Engineer: The binder covers one continuous patch of methylmalonyl-CoA epimerase from Bacillales: the end of a helix, the loop that follows it, and parts of the neighbouring strands. The binder is an 89-residue minibinder. Here are both chains.

Target sequence: MTITIHKLDHIAIIVENLEKALLPYTEALGLIHTPIEYIESHQVRVTFIPLGQTQIELIEPLNSHGKLARFLQKTGGGLHHVAIEVANIEDSIRDLQTHGIEMNNSHPQPGAQGSLVAFTKRRSFDGVIIELIQKHS

Starting binder, the first baseline: SELEKEIEKIIEKNSPEVKKLFKKMLKYIEKDEFEKAAEILKKIPKKDRSKEMYDILFVVSKKKFPNKSKDEIKDIVIKLVALFQLLLQ

Co-folded model of the target and the binder:
Amino acid sequence: MTITIHKLDHIAIIVENLEKALLPYTEALGLIHTPIEYIESHQVRVTFIPLGQTQIELIEPLNSHGKLARFLQKTGGGLHHVAIEVANIEDSIRDLQTHGIEMNNSHPQPGAQGSLVAFTKRRSFDGVIIELIQKHS
Amino acid sequence: SELEKEIEKIIEKNSPEVKKLFKKMLKYIEKDEFEKAAEILKKIPKKDRSKEMYDILFVVSKKKFPNKSKDEIKDIVIKLVALFQLLLQ
């Protein structure tokens, strides 16, 4: 079974403050971003910068105890994960595991807008987390 | 009109010169003349483009598609933003 990949869906960058992090994108690069949204359930603020068929996602953690806050404290922020849209997330998880790729979650979890998501551990991709996303169709 | 009132609220803190450009751009957006709208947007300072542009596109799209859900309008606006990012090059 081969994984069917549709696209690079987004790149997620963890930042200390969204307004400050956005300045180079808006003022230097002249890019347009989506409204900053507060996601109470995950205690984050998020915004997206659409670029062609992909987006840059900027994420500001608001709690001090979550995994993203610890990443921010440990690294100072930066690139956290790369999201790849796949046709079938269950098949994709199985195929990755057959190739010895470790998963943070072995079963899909709910994502935004009815999507299903799964995350790899960092080791197999040189410190980068890969997010698999299956869009609602 | 009600659209003009909504647009005025979105751009209220911009200078008179920038407001005039946004209002001119709006007329092209309403007609789906996006290349012409992008030429106007190029005249707006980079720092002023992002703050208002998403909201302008959202309000115009909501008017054009009054029966679409909020999520459907958001998807349309995201694609329009991506188009403008391309046209600004």

What does that patch offer a binder?

Analyst: Three things. Target E27 and E37 carry negative charge. Target I32, P35 and P50 are largely greasy. The loop from G30 to P35 also exposes backbone that can take hydrogen bonds. The binder answers with helices 4 and 5. On helix 4, K46, K47, S50, M53 and Y54 run along the target's helix end and loop; on helix 5, K74, I78, V81 and Q85 cover E37, P50, I32 and L31. Whether a substitution helps or hurts binding is here a computed judgement, taken from how a structure prediction model rates the interface, and the structures are computed too. A candidate replaces the baseline only if it ranks better.

Engineer: Take K46->D/V81->K, one substitution on each helix. How does it fare?

Analyst: It ranks far worse. In the baseline, binder K46 lies against target E27 and G30 and hydrogen-bonds to the backbone of A28, while binder V81 sits on target I32 and P50. The model finds no pose it trusts for the variant, so its new contacts can't be read. A likely reason is charge: D46 puts an acid near target E27, and K81 puts a charge on a greasy spot. The pair doesn't show which costs more.

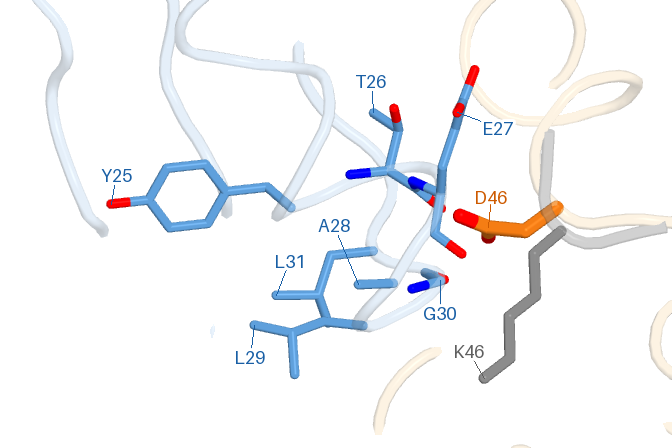
The K46->D substitution near target E27, A28 and G30, with the old side chain in gray, the new one in orange and the target in blue. These views use one predicted model apiece and draw its polar contacts as dashes; the discussion ignores those that don't recur across predictions.

Engineer: And R49->I/D75->E?

Analyst: The predicted effect is strongly negative. Both baseline contacts are slight: binder R49 grazes target G30, and binder D75 grazes target Q113. The variant's placement is uncertain. D75->E even keeps its charge, so these contacts don't explain so large a drop.

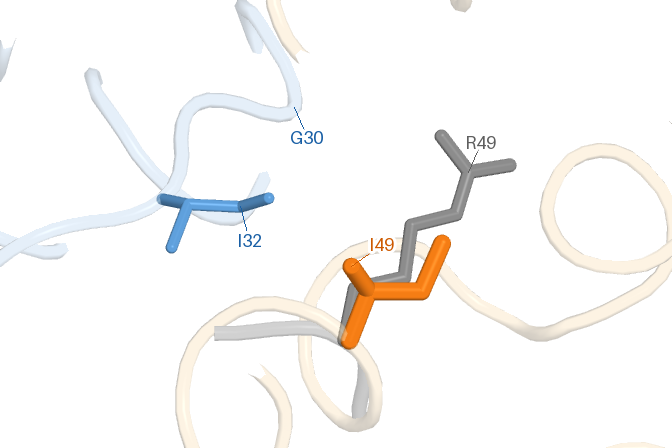
The R49->I substitution beside target G30 and I32.

Engineer: Y54->F/D75->V: the first removes only a hydroxyl, the second a charge. What happens?

Analyst: The modelled interface deteriorates, though less drastically. Binder Y54 rests on target T34 and P35, and D75 only brushes target Q113. F54 is still aromatic, so the loss may come from the missing hydroxyl, from the missing acid at 75, or from both. The prediction doesn't settle on a pose that would tell.

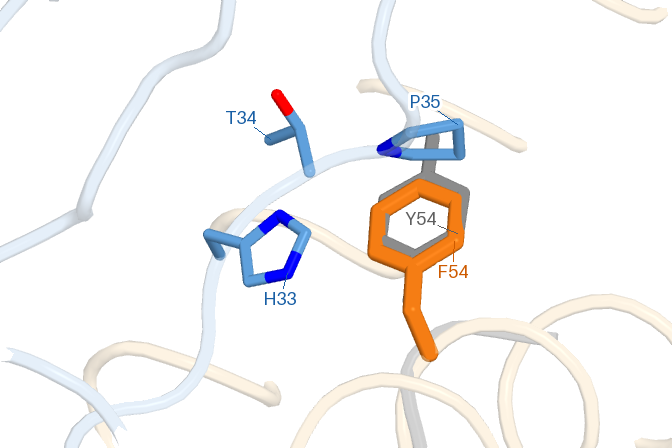
The Y54->F substitution near target H33, T34 and P35.

Engineer: What about trimming helix 5 with V81->A/A82->G?

Analyst: That is a far poorer predicted binder. Binder V81 covers target I32 and P50, and its neighbour A82 lightly touches target P50 and G52. Both changes remove greasy surface, and glycine also tends to loosen a helix. Loss of hydrophobic cover is the plausible reason, but the two effects are not separated.

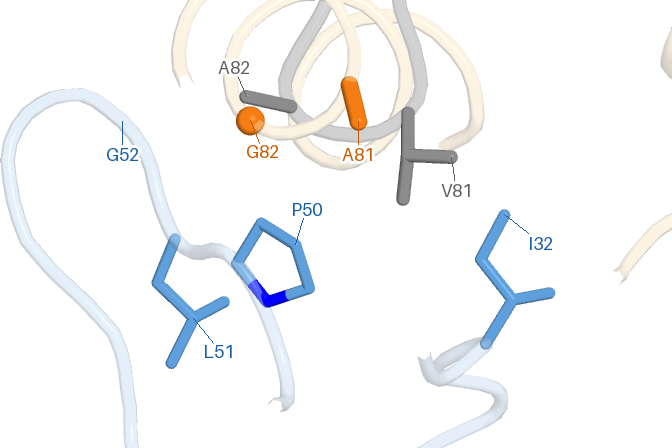
The V81->A/A82->G substitutions near target I32, P50, L51 and G52.

Engineer: S50->E/K74->A?

Analyst: Predicted affinity is much lower. Binder S50 hydrogen-bonds to target H33, both to its side chain and to its backbone, and binder K74 forms a salt bridge with target E37. Alanine cannot form that salt bridge, which probably contributes. E50 is also bulkier and charged where a small serine was, so the blame stays shared.

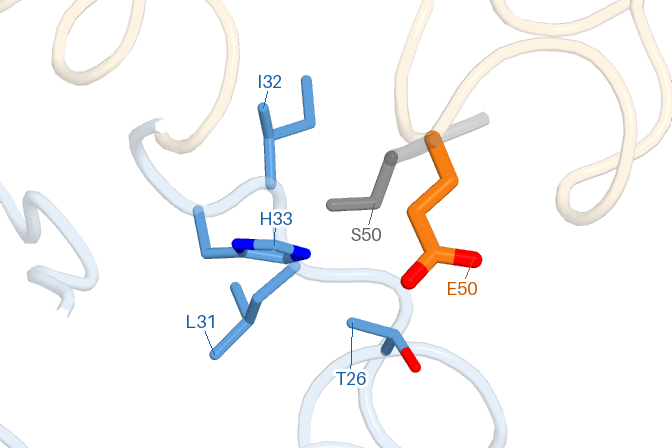
The S50->E substitution near target T26, L31, I32 and H33.

Engineer: R49->H/Q85->F, then. Would an aromatic ring suit position 85?

Analyst: Not in this pair: it ranks far worse. Binder Q85 lies over target L31 and I32 while its side chain hydrogen-bonds to the backbone of target I32 and P50. Phenylalanine could still offer greasy contact but has no polar group to make those bonds, a likely cost. R49, by contrast, only skims target G30.

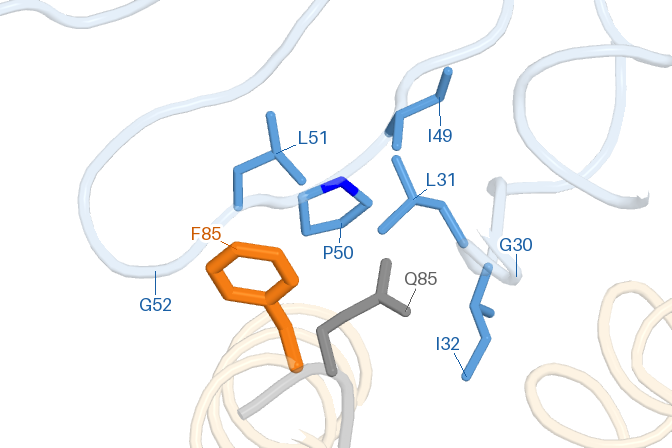
The Q85->F substitution near target L31, I32 and P50.

Engineer: L41->K/D71->V swaps a greasy residue on helix 3 for a charge and an acid on helix 5 for a greasy residue. The effect?

Analyst: Strongly negative, by prediction. Yet both baseline contacts are marginal, binder L41 with target I32 and binder D71 with target Q113. A drop this size goes beyond what those contacts explain, and no reliable variant pose fills the gap.

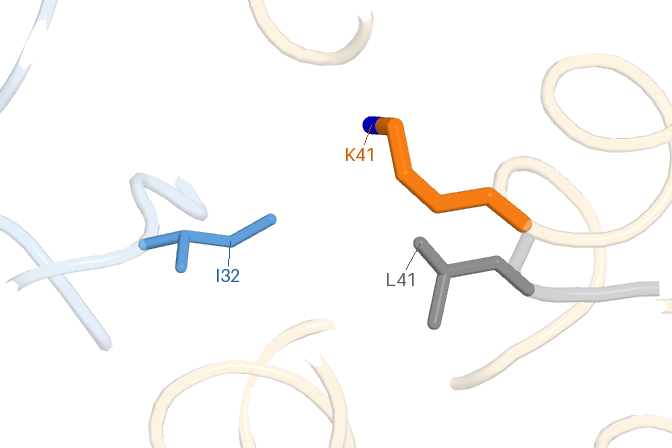
The L41->K substitution beside target I32.

Engineer: How does S50->Y/D71->Y do, with two tyrosines?

Analyst: It is a poorer predicted binder. S50 is a small residue bonded to target H33, and D71 sits at the edge near target Q113. Tyrosine is much larger than serine, so crowding at position 50 is a fair guess, but the loss of the acid at 71 could matter as well.

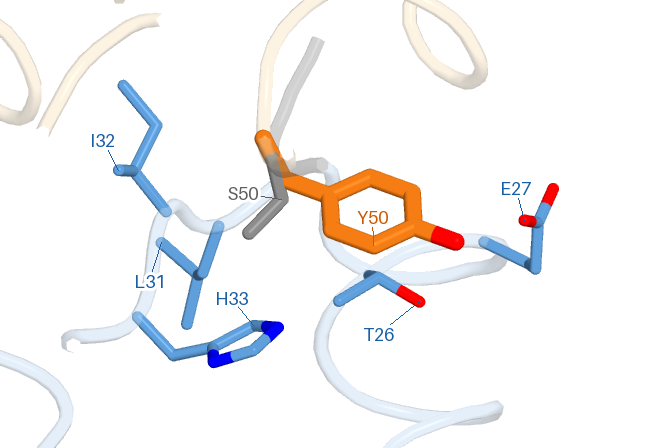
The S50->Y substitution near target T26, I32 and H33.

Engineer: Y54->D/Q85->L?

Analyst: The modelled interface deteriorates badly. D54 would replace an aromatic ring on target T34 and P35 with a small charged group. L85 would keep some greasy contact with target L31 and I32 but, like phenylalanine, could not bond to the backbone of target I32 and P50. Either loss is a plausible cause.

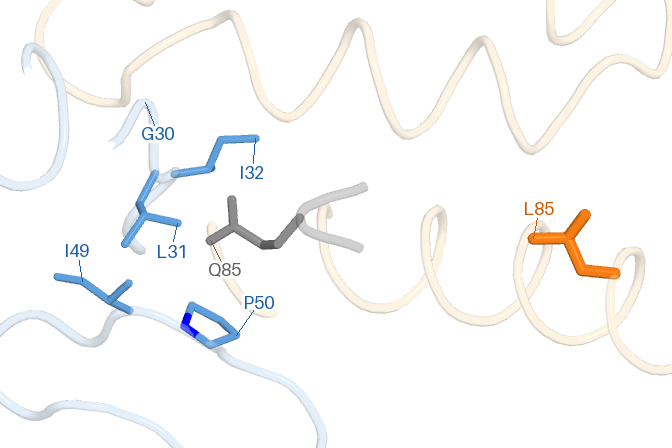
The Q85->L substitution near target L31, I32 and P50.

Engineer: S50->N/Y54->M is milder: one polar residue for another, and one greasy residue for an aromatic. Does it hold up?

Analyst: No, it ranks worse. Asparagine can still hydrogen-bond but is bigger than serine beside target H33. Methionine is greasy but lacks the flat ring that Y54 lays on target T34 and P35. The absence of that ring is a reasonable suspect, not an isolated one.

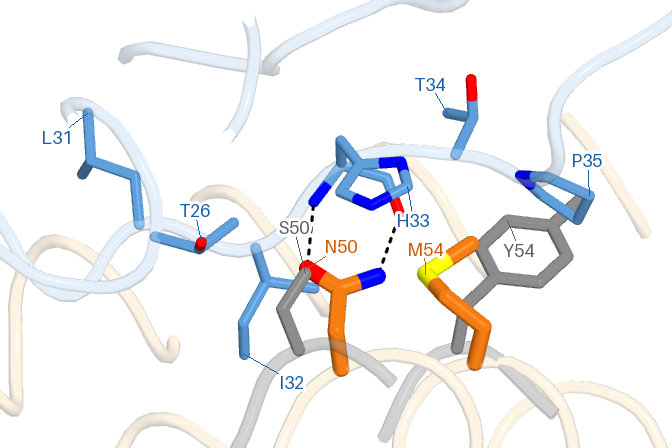
The S50->N/Y54->M substitutions near target H33, T34 and P35.

Engineer: Now a single substitution, I78->T on helix 5.

Analyst: Predicted affinity is essentially unchanged, and the baseline stays. This time the pose is clear: T78 still lies against target P50, as I78 does, and binder A82 now settles on target P50 and G52. The retained contact probably explains the tie, as threonine is smaller but still has a methyl group to offer.

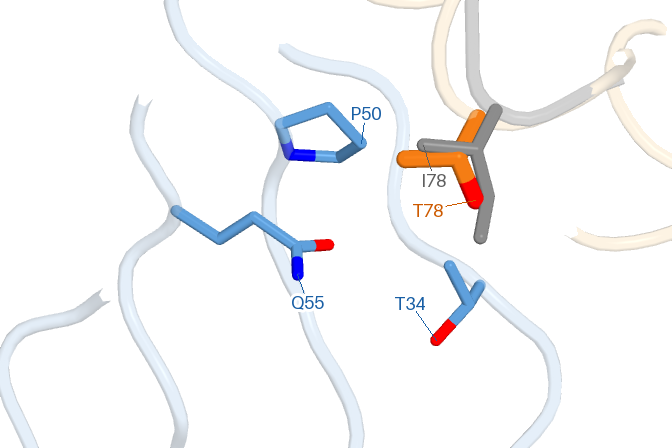
The I78->T substitution near target T34, P50 and Q55.

Engineer: D75->L/Q85->T?

Analyst: It ranks far worse. Threonine is polar but shorter than glutamine, so it may not reach the backbone of target I32 and P50. D75->L also removes an acid near target Q113, and the two changes can't be told apart.

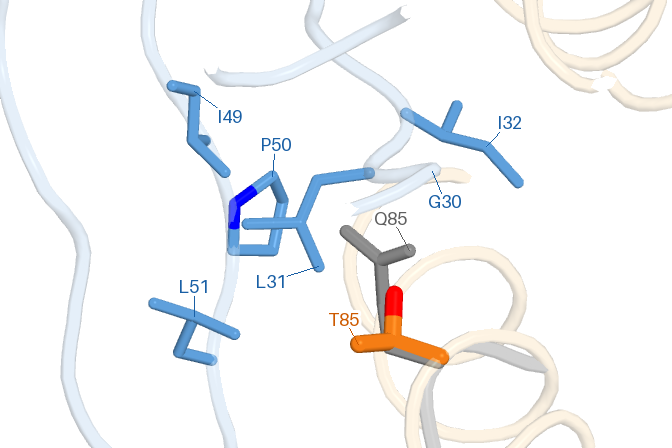
The Q85->T substitution near target L31, I32 and P50.

Engineer: I10->E/Q85->N: asparagine keeps the amide at 85, and position 10 lies on helix 1. What does the model say?

Analyst: The predicted effect is strongly negative. Binder I10 has no steady contact with the target, so the interface offers no reason for its share. N85 keeps the right kind of group on a shorter side chain. Whether the damage comes from E10, N85 or both stays open.

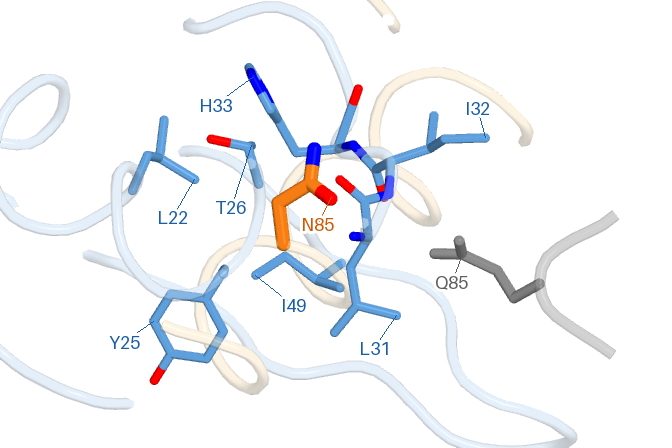
The Q85->N substitution near target L31, I32 and H33.

Engineer: And R49->L/D71->L, two charges replaced by leucine?

Analyst: A much poorer predicted binder. The baseline contacts are again faint, R49 with target G30 and D71 with target Q113. Losing charged groups at the rim may hurt, but the contacts alone don't account for the size of the fall.

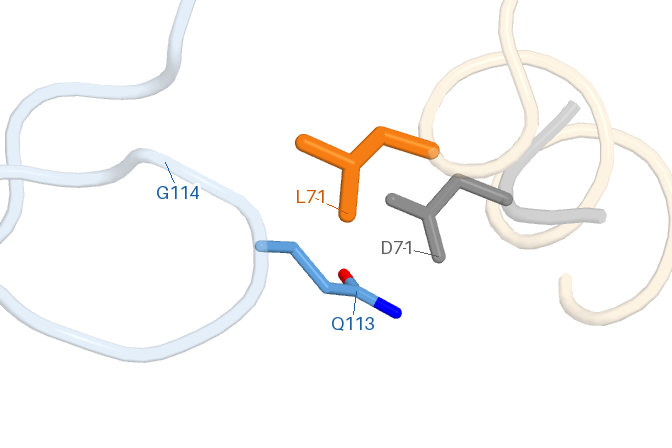
The D71->L substitution near target Q113 and G114.

Engineer: K46->W on its own?

Analyst: It ranks worse. As a single substitution, it puts the loss on position 46. K46 lies by target E27 and G30 and bonds to the backbone of A28. Tryptophan is large and uncharged, so it gives up the positive charge beside target E27, the likeliest reason.

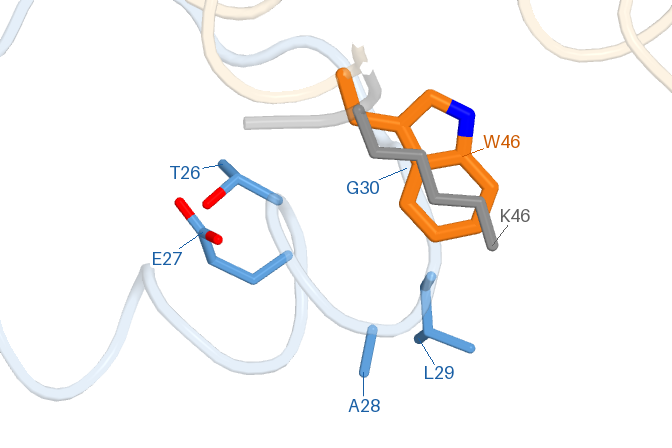
The K46->W substitution near target E27, A28 and G30.

Engineer: D55->Y/Q85->N brings asparagine back at 85, this time with a new tyrosine on helix 4.

Analyst: It ranks far better, so both substitutions enter the baseline. D55 merely grazes target P35, whereas Y55 lies firmly against it. N85 keeps everything Q85 did: contact with target L31 and I32, and hydrogen bonds to the backbone of I32 and P50. Binder A82 also settles on target P50. The new aromatic contact with proline is the clearest gain, though the pair doesn't isolate it. It does show that N85 can work in this setting.

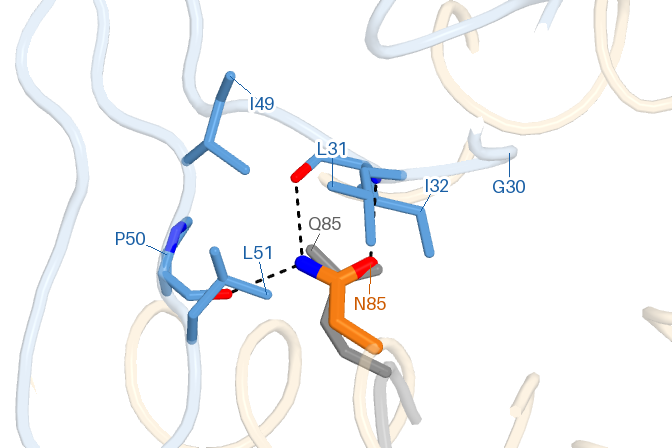
The Q85->N substitution near target L31, I32 and P50.

Engineer: On that new baseline, S50->A?

Analyst: Predicted affinity barely moves, so serine stays. In this baseline S50 touches target T26 and its side chain hydrogen-bonds to the backbone of H33. A50 loses that bond but keeps the contact with T26. The side-chain bond seems to be worth little here.

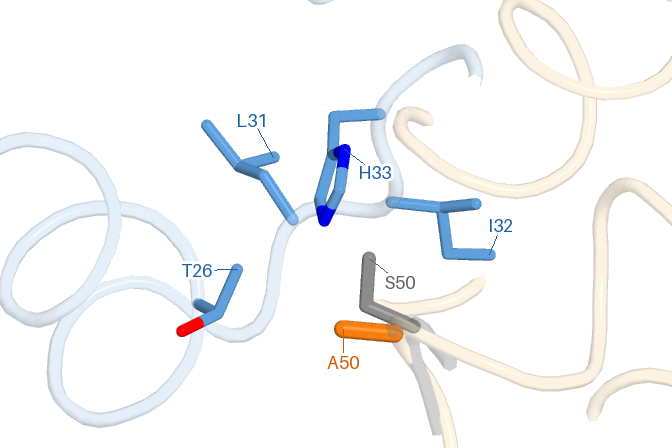
The S50->A substitution near target T26 and H33.

Engineer: Then K46->R/S50->A together?

Analyst: The modelled interface improves, and both substitutions are carried forward. R46 hydrogen-bonds to the backbone of target E27 and A28, where K46 reached only A28, and still rests on G30. A50 stays on target T26 and pairs backbone to backbone with H33. Since S50->A alone is neutral, the gain points towards arginine, or towards the combination. Arginine keeps the positive charge and has more hydrogen-bonding capacity than lysine.

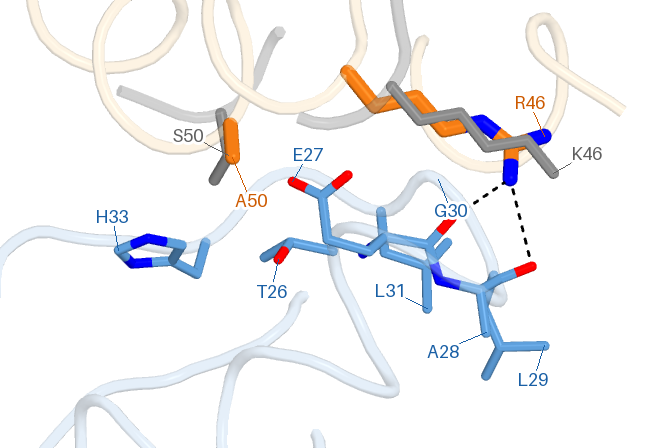
The K46->R/S50->A substitutions near target T26, E27, A28 and H33.

Engineer: L86->E, near the end of helix 5?

Analyst: It ranks better and becomes the baseline. The contacts don't say why. L86 only skims target L51 and G52, and E86 has no steady contact at all. The backbone bond between A50 and target H33 and the contact between A82 and target L51 also disappear.

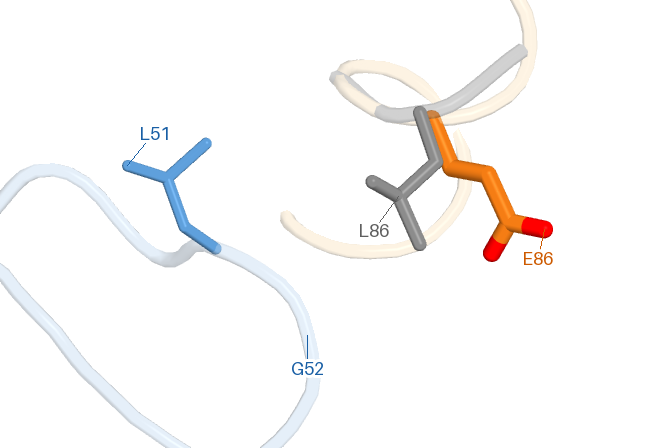
The L86->E substitution near target L51 and G52.

Engineer: Which design stands as the overall best?

Analyst: This one, with K46->R, S50->A, D55->Y, Q85->N and L86->E. It is a far better predicted binder than the start, with a confidently modelled interface.

Best design: SELEKEIEKIIEKNSPEVKKLFKKMLKYIEKDEFEKAAEILKKIPRKDRAKEMYYILFVVSKKKFPNKSKDEIKDIVIKLVALFNELLQ

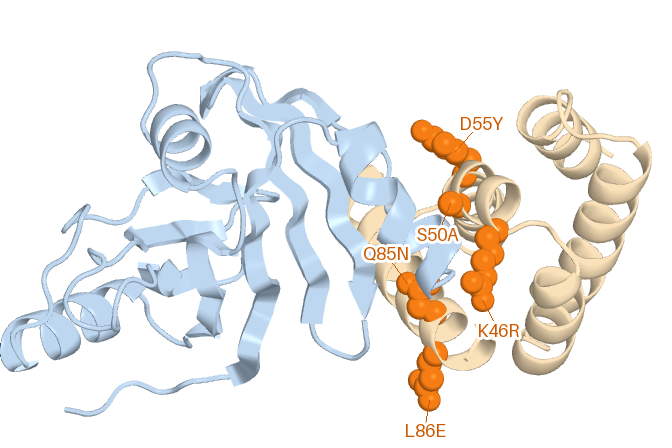
The whole final complex, with the target in pale blue, the binder in pale orange and the side chains that differ from the start as orange spheres.

Engineer: So what does this target want from a binder?

Analyst: The predictions favor a positive residue at 46, beside target E27: arginine does well alongside S50->A, while tryptophan alone and aspartate in a pair lose. At 50 they favor something small: serine and alanine are about equal, and the larger E, Y and N all fall in pairs. Keep tyrosine at 54 on target T34 and P35, as F, D and M each sit in losing pairs, and an aromatic at 55 for P35.

On helix 5, a greasy residue at 81 suits target I32 and P50, and a lysine at 74 suits E37, though both rest on paired evidence. Position 78 tolerates isoleucine or threonine against P50. Position 85 wants an amide that reaches the backbone of I32 and P50. Glutamine serves, and asparagine succeeds beside Y55 but not beside E10; F, L and T lose in pairs.

Avoid acid near E27 and charge over I32 and P50. Be wary of changing R49, D71 or D75: every candidate that does so ranks worse, always in company and for reasons the contacts leave unclear. Glutamate at 86 is favored, also without a visible cause.